# Editing a nanobody against an Enterobacteriaceae polyphosphate/ATP-NAD kinase

Target, inorganic polyphosphate/ATP-NAD kinase (possibly one domain of it): MNNHFKCIGIVGHPRHPTALTTHEMLYRWLCTKGYEVIVEQQIAHELQLKNVKTGTLAEIGQLADLAVVVGGDGNMLGAARTLARYDIKVIGINRGNLGFPD

Starting nanobody: QVQLVESGGGSVQAGGSLRLSCAASGYTLINSVVAWFRQAPGKGDERVAVIAMETGLANYADSVKGRFTISQDNAKNTVYLQMNSLKPEDTALYYCASLVRRGGYLTPDNWGQGTQVTVSS

Predicted starting complex, target first:
């Protein structure tokens, strides 16, 4: 039985206005792929994301199978430091890493 | 000795409801992540719901989302699975497990023997 790869946490503060939509696009895309998705609650509030599931970094560290950090290297280092105690897999992305088809 | 004991299984017609319980002894679940799994005949195990016991934050497999609800009662050291709108495809042995992170993956550490759920057409 594959008991992992069902819950994805989205973390990382946007640096620029165009990055404001990256969290929502990623959330939506992952949901269409059948994942349960949790956006870090402070970020969801700051970006005014609607109809998204939220949790604290601690809750993401406990529950998620993978944390995806949206943003630049500073966001990656900050999120990695906070999440390190939970031994959760972490990957970083930015808008250039998202390969959306036309 | 650490034990998880499931109860509440049984037979029900499609569209019906059941509530499963998972009681722990030998350790306290409050700081744990607990999941319900099911094993249907001839299939591998599926993680259907998971909960952070301290806060109650939960997530669900897509196949049960909107129909099943996992919850906790930390005073009773117990986790529940409320199963509504049951379908024949939900027929399985249901068991609970406490999860730990090993090599970055949430994996079962302790689990129960399970309780059978049978949903007839």
């Amino acid at each position: 039985m594959n008991n992992h790869f069902k819950c994805i946490g989205i973390v990382g503060h946007p640096r620029h206005p165009t990055a404001l939509t990256t969290h929502e696009m990623l959330y939506r895309w992952l949901c269409t792929k059948g994942y349960e998705v949790i956006v870090e609650q402070q970020i969801a509030h700051e970006l005014q994301l609607k109809n998204v599931k939220t949790g604290t970094l601690a809750e993401i560290g406990q529950l998620a199978d993978l944390a995806v950090v949206v943003g630049g290297d500073g966001n990656m280092l900050g999120a990695a430091r906070t999440l390190a105690r939970y031994d959760i897999k972490v990957i970083g992305i930015n808008r250039g890493n998202l390969g959306f088809p036309d | 000795q650490v034990q998880l004991v499931e109860s509440g299984g049984g037979s029900v017609q499609a569209g019906g409801s059941l509530r499963l319980s998972c009681a722990a002894s030998g350790y306290t679940l409050i700081n744990s992540v607990v999941a319900w799994f099911r094993q249907a005949p001839g299939k591998g195990d599926e993680r259907v719901a998971v909960i952070a016991m301290e806060t109650g934050l939960a997530n669900y497999a897509d196949s049960v989302k909107g129909r099943f609800t996992i919850s906790q009662d930390n005073a009773k050291n117990t986790v529940y699975l409320q199963m509504n709108s049951l379908k024949p495809e939900d027929t399985a042995l249901y068991y609970c497990a406490s999860l730990v992170r090993r090599g970055g993956y949430l994996t079962p550490d302790n689990w129960g023997q399970g309780t059978q759920v049978t949903v007839s057409s």

The site centred on the target's helical stretch from E59 to L63. On one side lay the strand residues C7, E36 and I38, with F5 and K53 in nearby loops; on the other lay a loop carrying D87, I88 and K89. Numbering runs sequentially along each chain, without an antibody scheme, and residues are the nanobody's unless labelled as the target's.

Every effect described here rests on a computer's assessment of a modelled complex, so neither structures nor outcomes were measured. Each design was compared with the parent, meaning the best design up to that point.

## The CDRs around the target helix and K89 loop

The first edit was I51->F, at a CDR2 residue that only grazed target L63. It was predicted to diminish binding, and the variant had no reliable placement on the target. So marginal a contact does little to explain the loss.

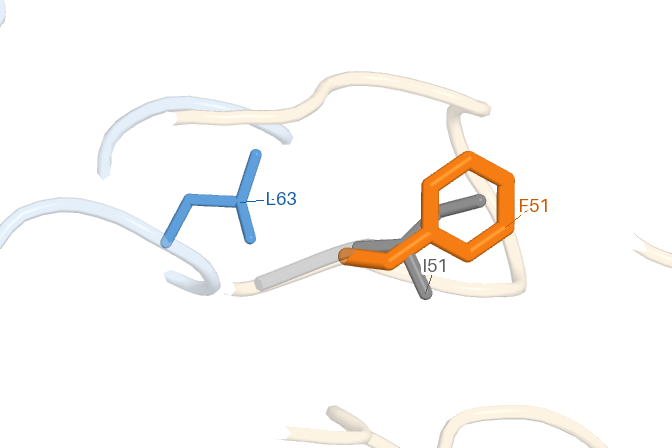
I51->F overlaid on the parent's pose near target L63, with the old side chain gray, the new one orange and target residues blue. The close-ups each come from a single predicted structure, whose polar contacts are dashed; a bond that most other predictions lack is treated as absent in the text.

L57->Y/R101->Y changed two loops. In CDR2, L57 had rested on target E59 and L63. In CDR3, R101 had hydrogen-bonded to the target backbone at G61, Q62, A64 and Y86 while lying against D87 and I88. The result was a predicted loss, with no dependable pose. Tyrosine cannot reproduce arginine's fan of hydrogen-bond donors, although either edit could have been responsible.

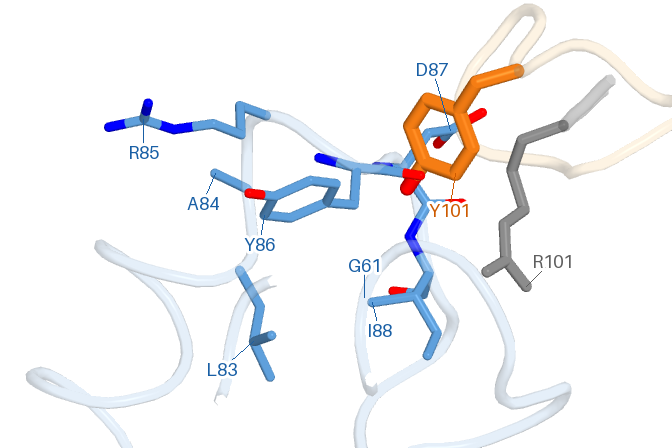
R101->Y laid onto the parent's pose, with target G61 and L83 through I88.

V33->L/Y105->G altered a CDR1 contact with target Q62 and a CDR3 ring lying against target H4, F5 and K89. This pair was predicted to diminish binding. The model could not place it with confidence, and the effects of enlarging one side chain and deleting the other could not be separated.

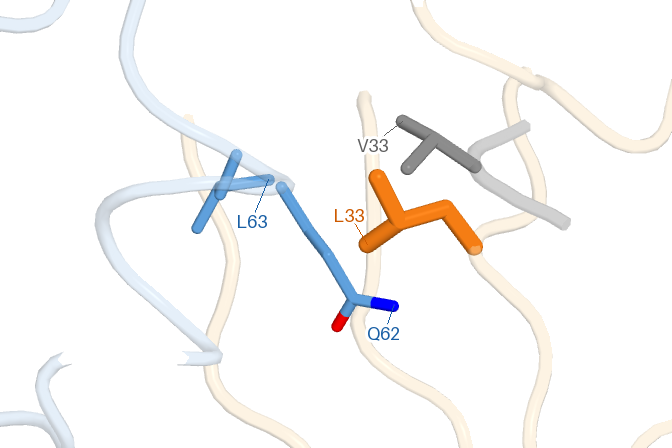
V33->L beside target Q62 and L63.

Y105->D exchanged that same ring, with its contacts to target H4, F5 and K89, for a short acid. A large predicted gain followed, and this design became the parent. D105 formed a salt bridge with target K89, while R101 gave up its hydrogen bond to the target's Y86 backbone. Pairing with the lysine's charge was apparently worth more than the aromatic packing.

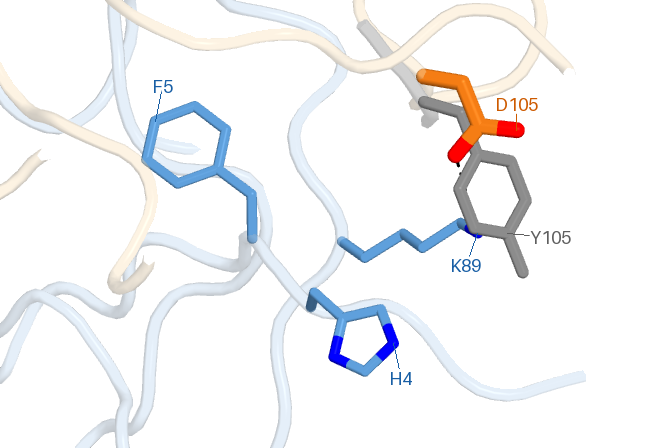
Y105->D with target H4, F5 and K89.

## CDR2 along the target strands

L57->N put an amide in place of the leucine covering target E59 and L63. It was predicted to diminish binding sharply. N57 touched and hydrogen-bonded to target E59 but no longer reached L63, which suggests that a polar bond was a poor substitute for hydrophobic cover here.

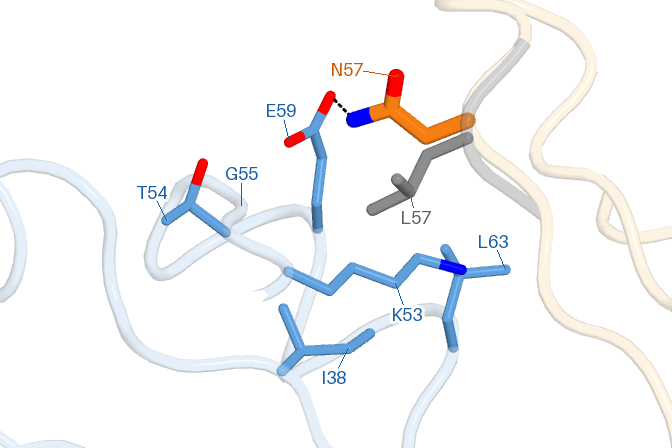
L57->N among target I38, K53, T54, G55, E59 and L63.

N59->M replaced a CDR2 residue that lay against target C7 and E36. Predicted binding was essentially unchanged, and the parent was kept. Methionine extended its reach to target V37, I38, K53 and L63, and R101 regained its bond to target Y86. The extra contacts may have been offset by the cost of ordering a long, flexible chain.

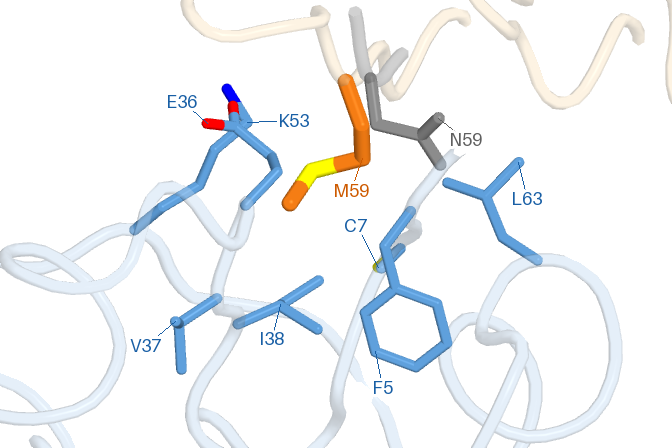
N59->M with target F5, C7, E36, V37, I38, K53 and L63.

A58->W added a large ring to a CDR2 residue whose backbone hydrogen-bonded to target K53. This gave a predicted loss. W58 kept the bond and leaned on the lysine, and new polar links appeared from R47, E54 and R101 to target E36, Q62 and Y86, respectively. However, T55 lost its hydrogen bond to target E59, and N59 left target C7. The ring may have shifted the loop out of its better seating.

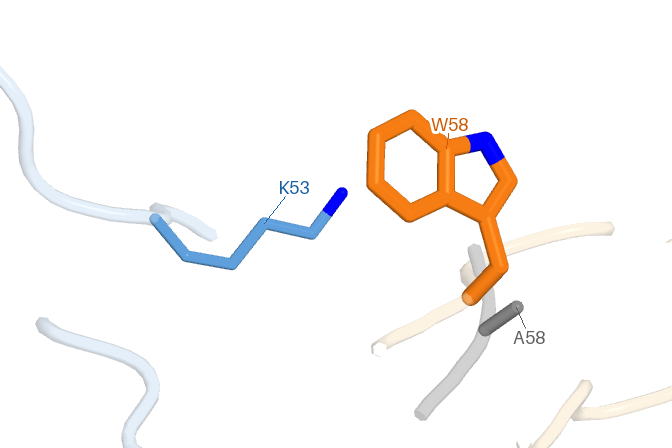
A58->W next to target K53.

V50->E introduced a charge at a CDR2 position in light contact with target L63. The predicted loss was large, and no trustworthy pose emerged. A carboxylate beside that leucine would probably have shed water without finding a partner.

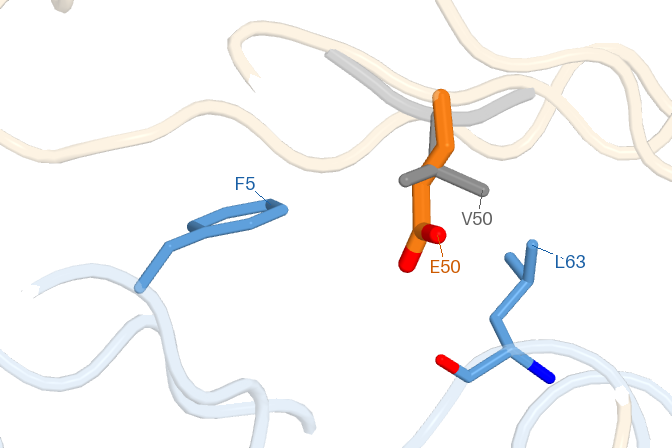
V50->E superimposed on the parent's pose, near target F5 and L63.

## The CDR3 tip and the helix-facing side of CDR2

R102->L/G104->D changed two CDR3 residues facing target D87: R102 brushed it, and G104 hydrogen-bonded to it through the backbone. Together they were predicted to diminish binding greatly, leaving the pose uncertain. Removing a positive charge and adding a negative one beside an aspartate could have been unfavorable, as could losing glycine's flexibility, but neither edit was tested alone.

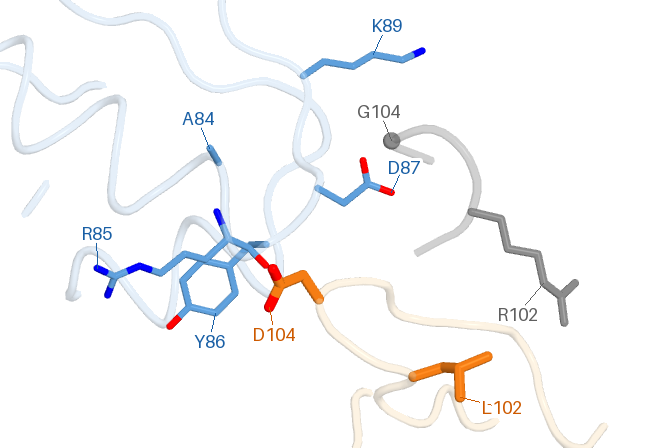
R102->L/G104->D on the parent's pose, beside target A84, R85, Y86, D87 and K89.

I51->M/A52->L involved neighboring CDR2 residues, the first skimming target L63 and the second resting on it. The pair was predicted to boost binding and was carried forward. M51 remained marginal, whereas L52 lay against target E59 and Q62. Leucine plausibly filled space along the helix, though the gain can only be assigned to the pair.

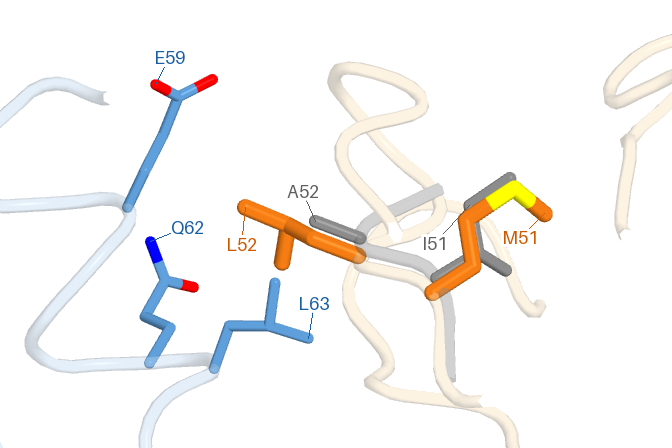
I51->M/A52->L with target E59, Q62 and L63.

In this parent, N59 touched target F5, C7 and E36. The edit N59->R brought a large predicted loss and no convincing pose. Although target E36 offered an opposite charge, arginine was probably too long and too highly charged for the partly hydrophobic space.

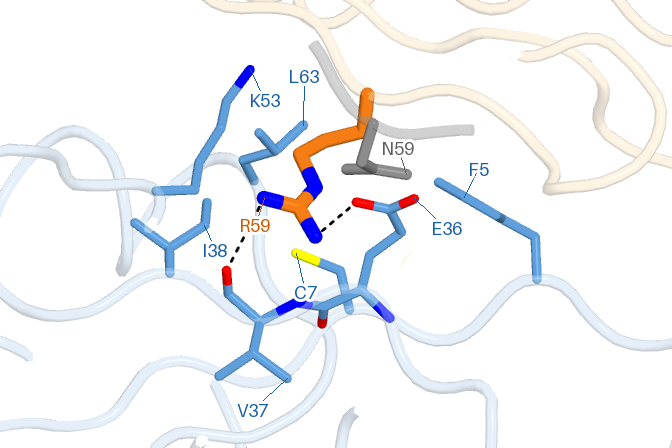
N59->R among target F5, C7, E36, V37, I38, K53 and L63.

D105->G removed the side chain paired with target K89. It was predicted to diminish binding, and glycine made no lasting contact with the target. This supported the idea that the aspartate contributed something of its own, beyond getting the original tyrosine out of the way.

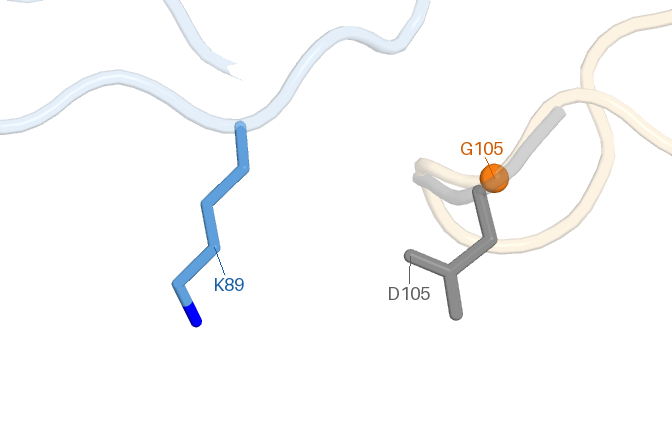
D105->G opposite target K89.

L52->Y enlarged the residue lying on target E59 and Q62. A large predicted loss resulted, with the complex poorly defined. The space beside the helix seemed to accommodate leucine but not a long, rigid ring.

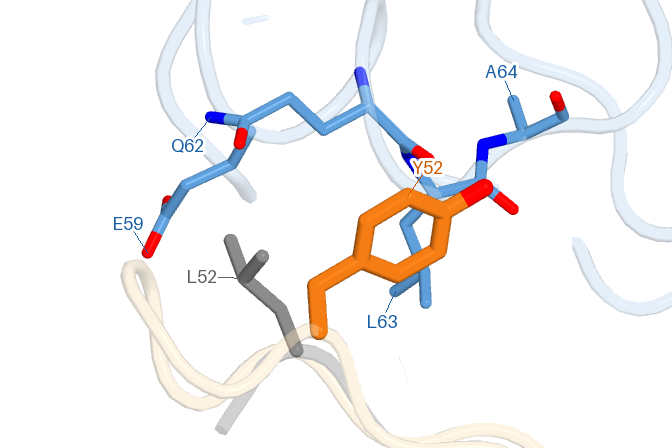
L52->Y placed on the parent's pose, with target E59, Q62, L63 and A64.

## The hydrophobic patch around target F5 and L63

N59->T put a small, branched residue where asparagine met target F5, C7 and E36. This was a predicted gain, and the design became the parent. T59 kept those contacts and added target L63, while framework K65 settled against target E36. Threonine's methyl group probably suited the patch without the length of methionine or the charge of arginine.

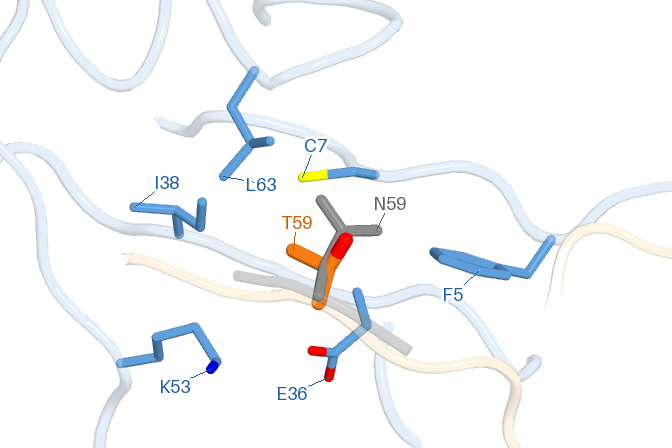
N59->T with target F5, C7, E36, I38, K53 and L63.

L57->Y was then tried alone, on a leucine now nestled among target I38, K53, E59 and L63. It was predicted to diminish binding substantially. Tyrosine added contacts with target T54 and G55, including a hydrogen bond to the T54 backbone, and V33 and L52 reached target L63. But T55 came away from target E59, and framework R47 lost its bond to the target's F5 backbone. The ring appeared to fit only by disturbing other contacts.

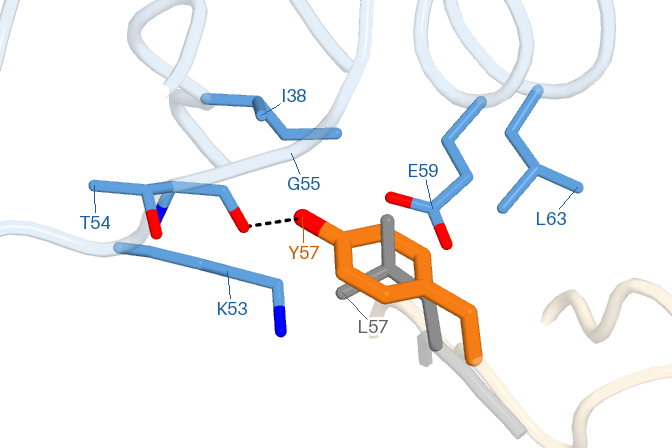
L57->Y among target I38, K53, T54, G55, E59 and L63.

V50->F enlarged a valine that by now sat against target F5 and L63. The outcome was a predicted loss. F50 kept both contacts and added target C7, and V33 reached target L63. The contacts alone did not explain the result, though crowding was possible.

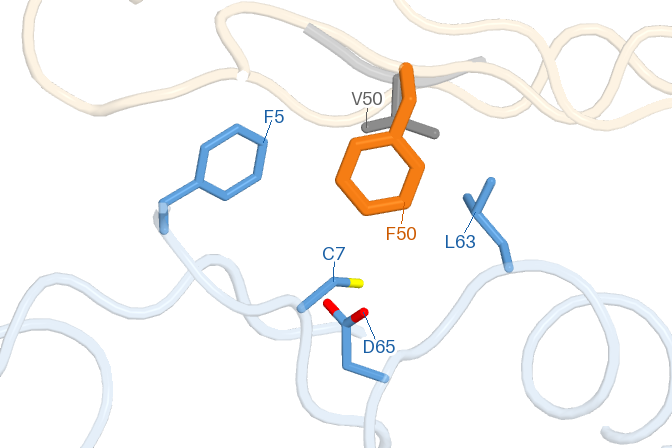
V50->F with target F5, C7, L63 and D65.

L57->F offered target I38, K53, E59 and L63 a ring without a hydroxyl in place of leucine. It was predicted to diminish binding, though less severely than tyrosine. F57 spread onto target T54 and G55, and L52 moved from target E59 to L63. T55 stopped packing against target E59, and R47 again lost its bond to target F5. The shared disruption pointed to aromatic bulk as a likely problem.

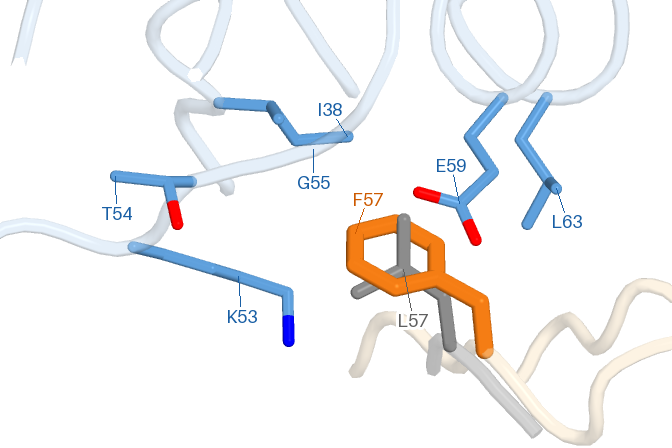
L57->F among target I38, K53, T54, G55, E59 and L63.

L106->Y changed the CDR3 leucine resting on target L63. A predicted loss followed, even though Y106 kept that contact and hydrogen-bonded to the target's Q62 backbone. F37 and P108 also picked up target M1, and R101 bonded to the target's D87 backbone. These additions gave no clear reason for the decline.

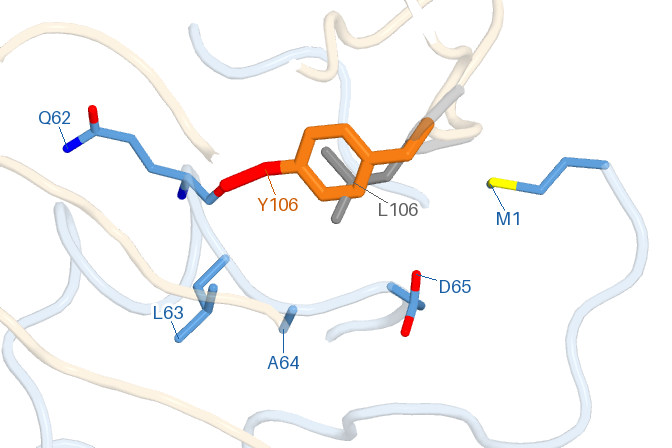
L106->Y with target M1, Q62, L63, A64 and D65.

T59->S/G103->K trimmed the threonine touching target F5, C7, E36 and L63, and lengthened a CDR3 glycine at the fringe of target D87 and K89. The predicted loss was large, with no credible pose. Losing the methyl group or placing a lysine near target K89 could each have contributed.

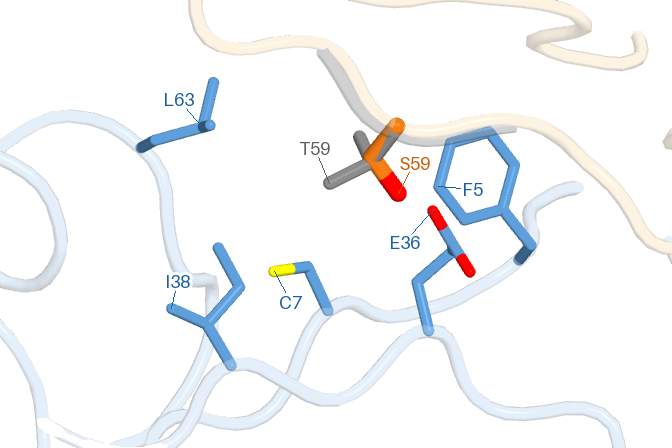
T59->S overlaid on the parent's pose, with target F5, C7, E36, I38 and L63.

## What the site favored

The best design carried I51->M/A52->L/N59->T/Y105->D. It had a confidently modelled interface and a large predicted gain over the starting nanobody.

Its sequence: QVQLVESGGGSVQAGGSLRLSCAASGYTLINSVVAWFRQAPGKGDERVAVMLMETGLATYADSVKGRFTISQDNAKNTVYLQMNSLKPEDTALYYCASLVRRGGDLTPDNWGQGTQVTVSS

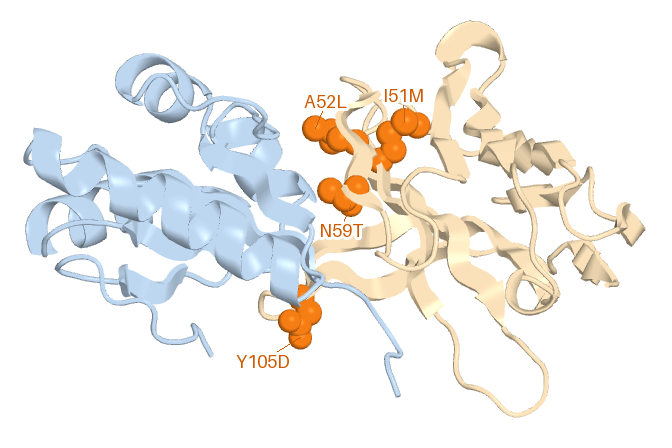
The final complex, with the target pale blue, the nanobody pale orange and the side chains that differ from the start as orange spheres.

The predictions favored compact, largely nonpolar side chains around the target's F5, I38 and L63: valine at 50, leucine at 57 and 106, and threonine at 59. Leucine at 52, introduced together with methionine at 51, covered the helix at target E59 and Q62.

Around that core, they favored matched polar partners, most clearly aspartate at 105 opposite target K89. The best model also retained R101 against the target backbone at the helix end, T55 bonded to target E59, and salt bridges from framework R47 and K65 to target D65 and E36, respectively. The backbones of A58, Y60 and G104 bonded to target K53, E36 and D87. These retained contacts were not individually shown to be essential.

The changes to avoid, by these predictions, were aromatic rings at 50, 51, 52, 57, 58 or 106, a charge at 50 or 59, and a small polar residue at 57. Several such designs added contacts and still lost predicted binding, so a close fit appeared to matter more than touching more of the target.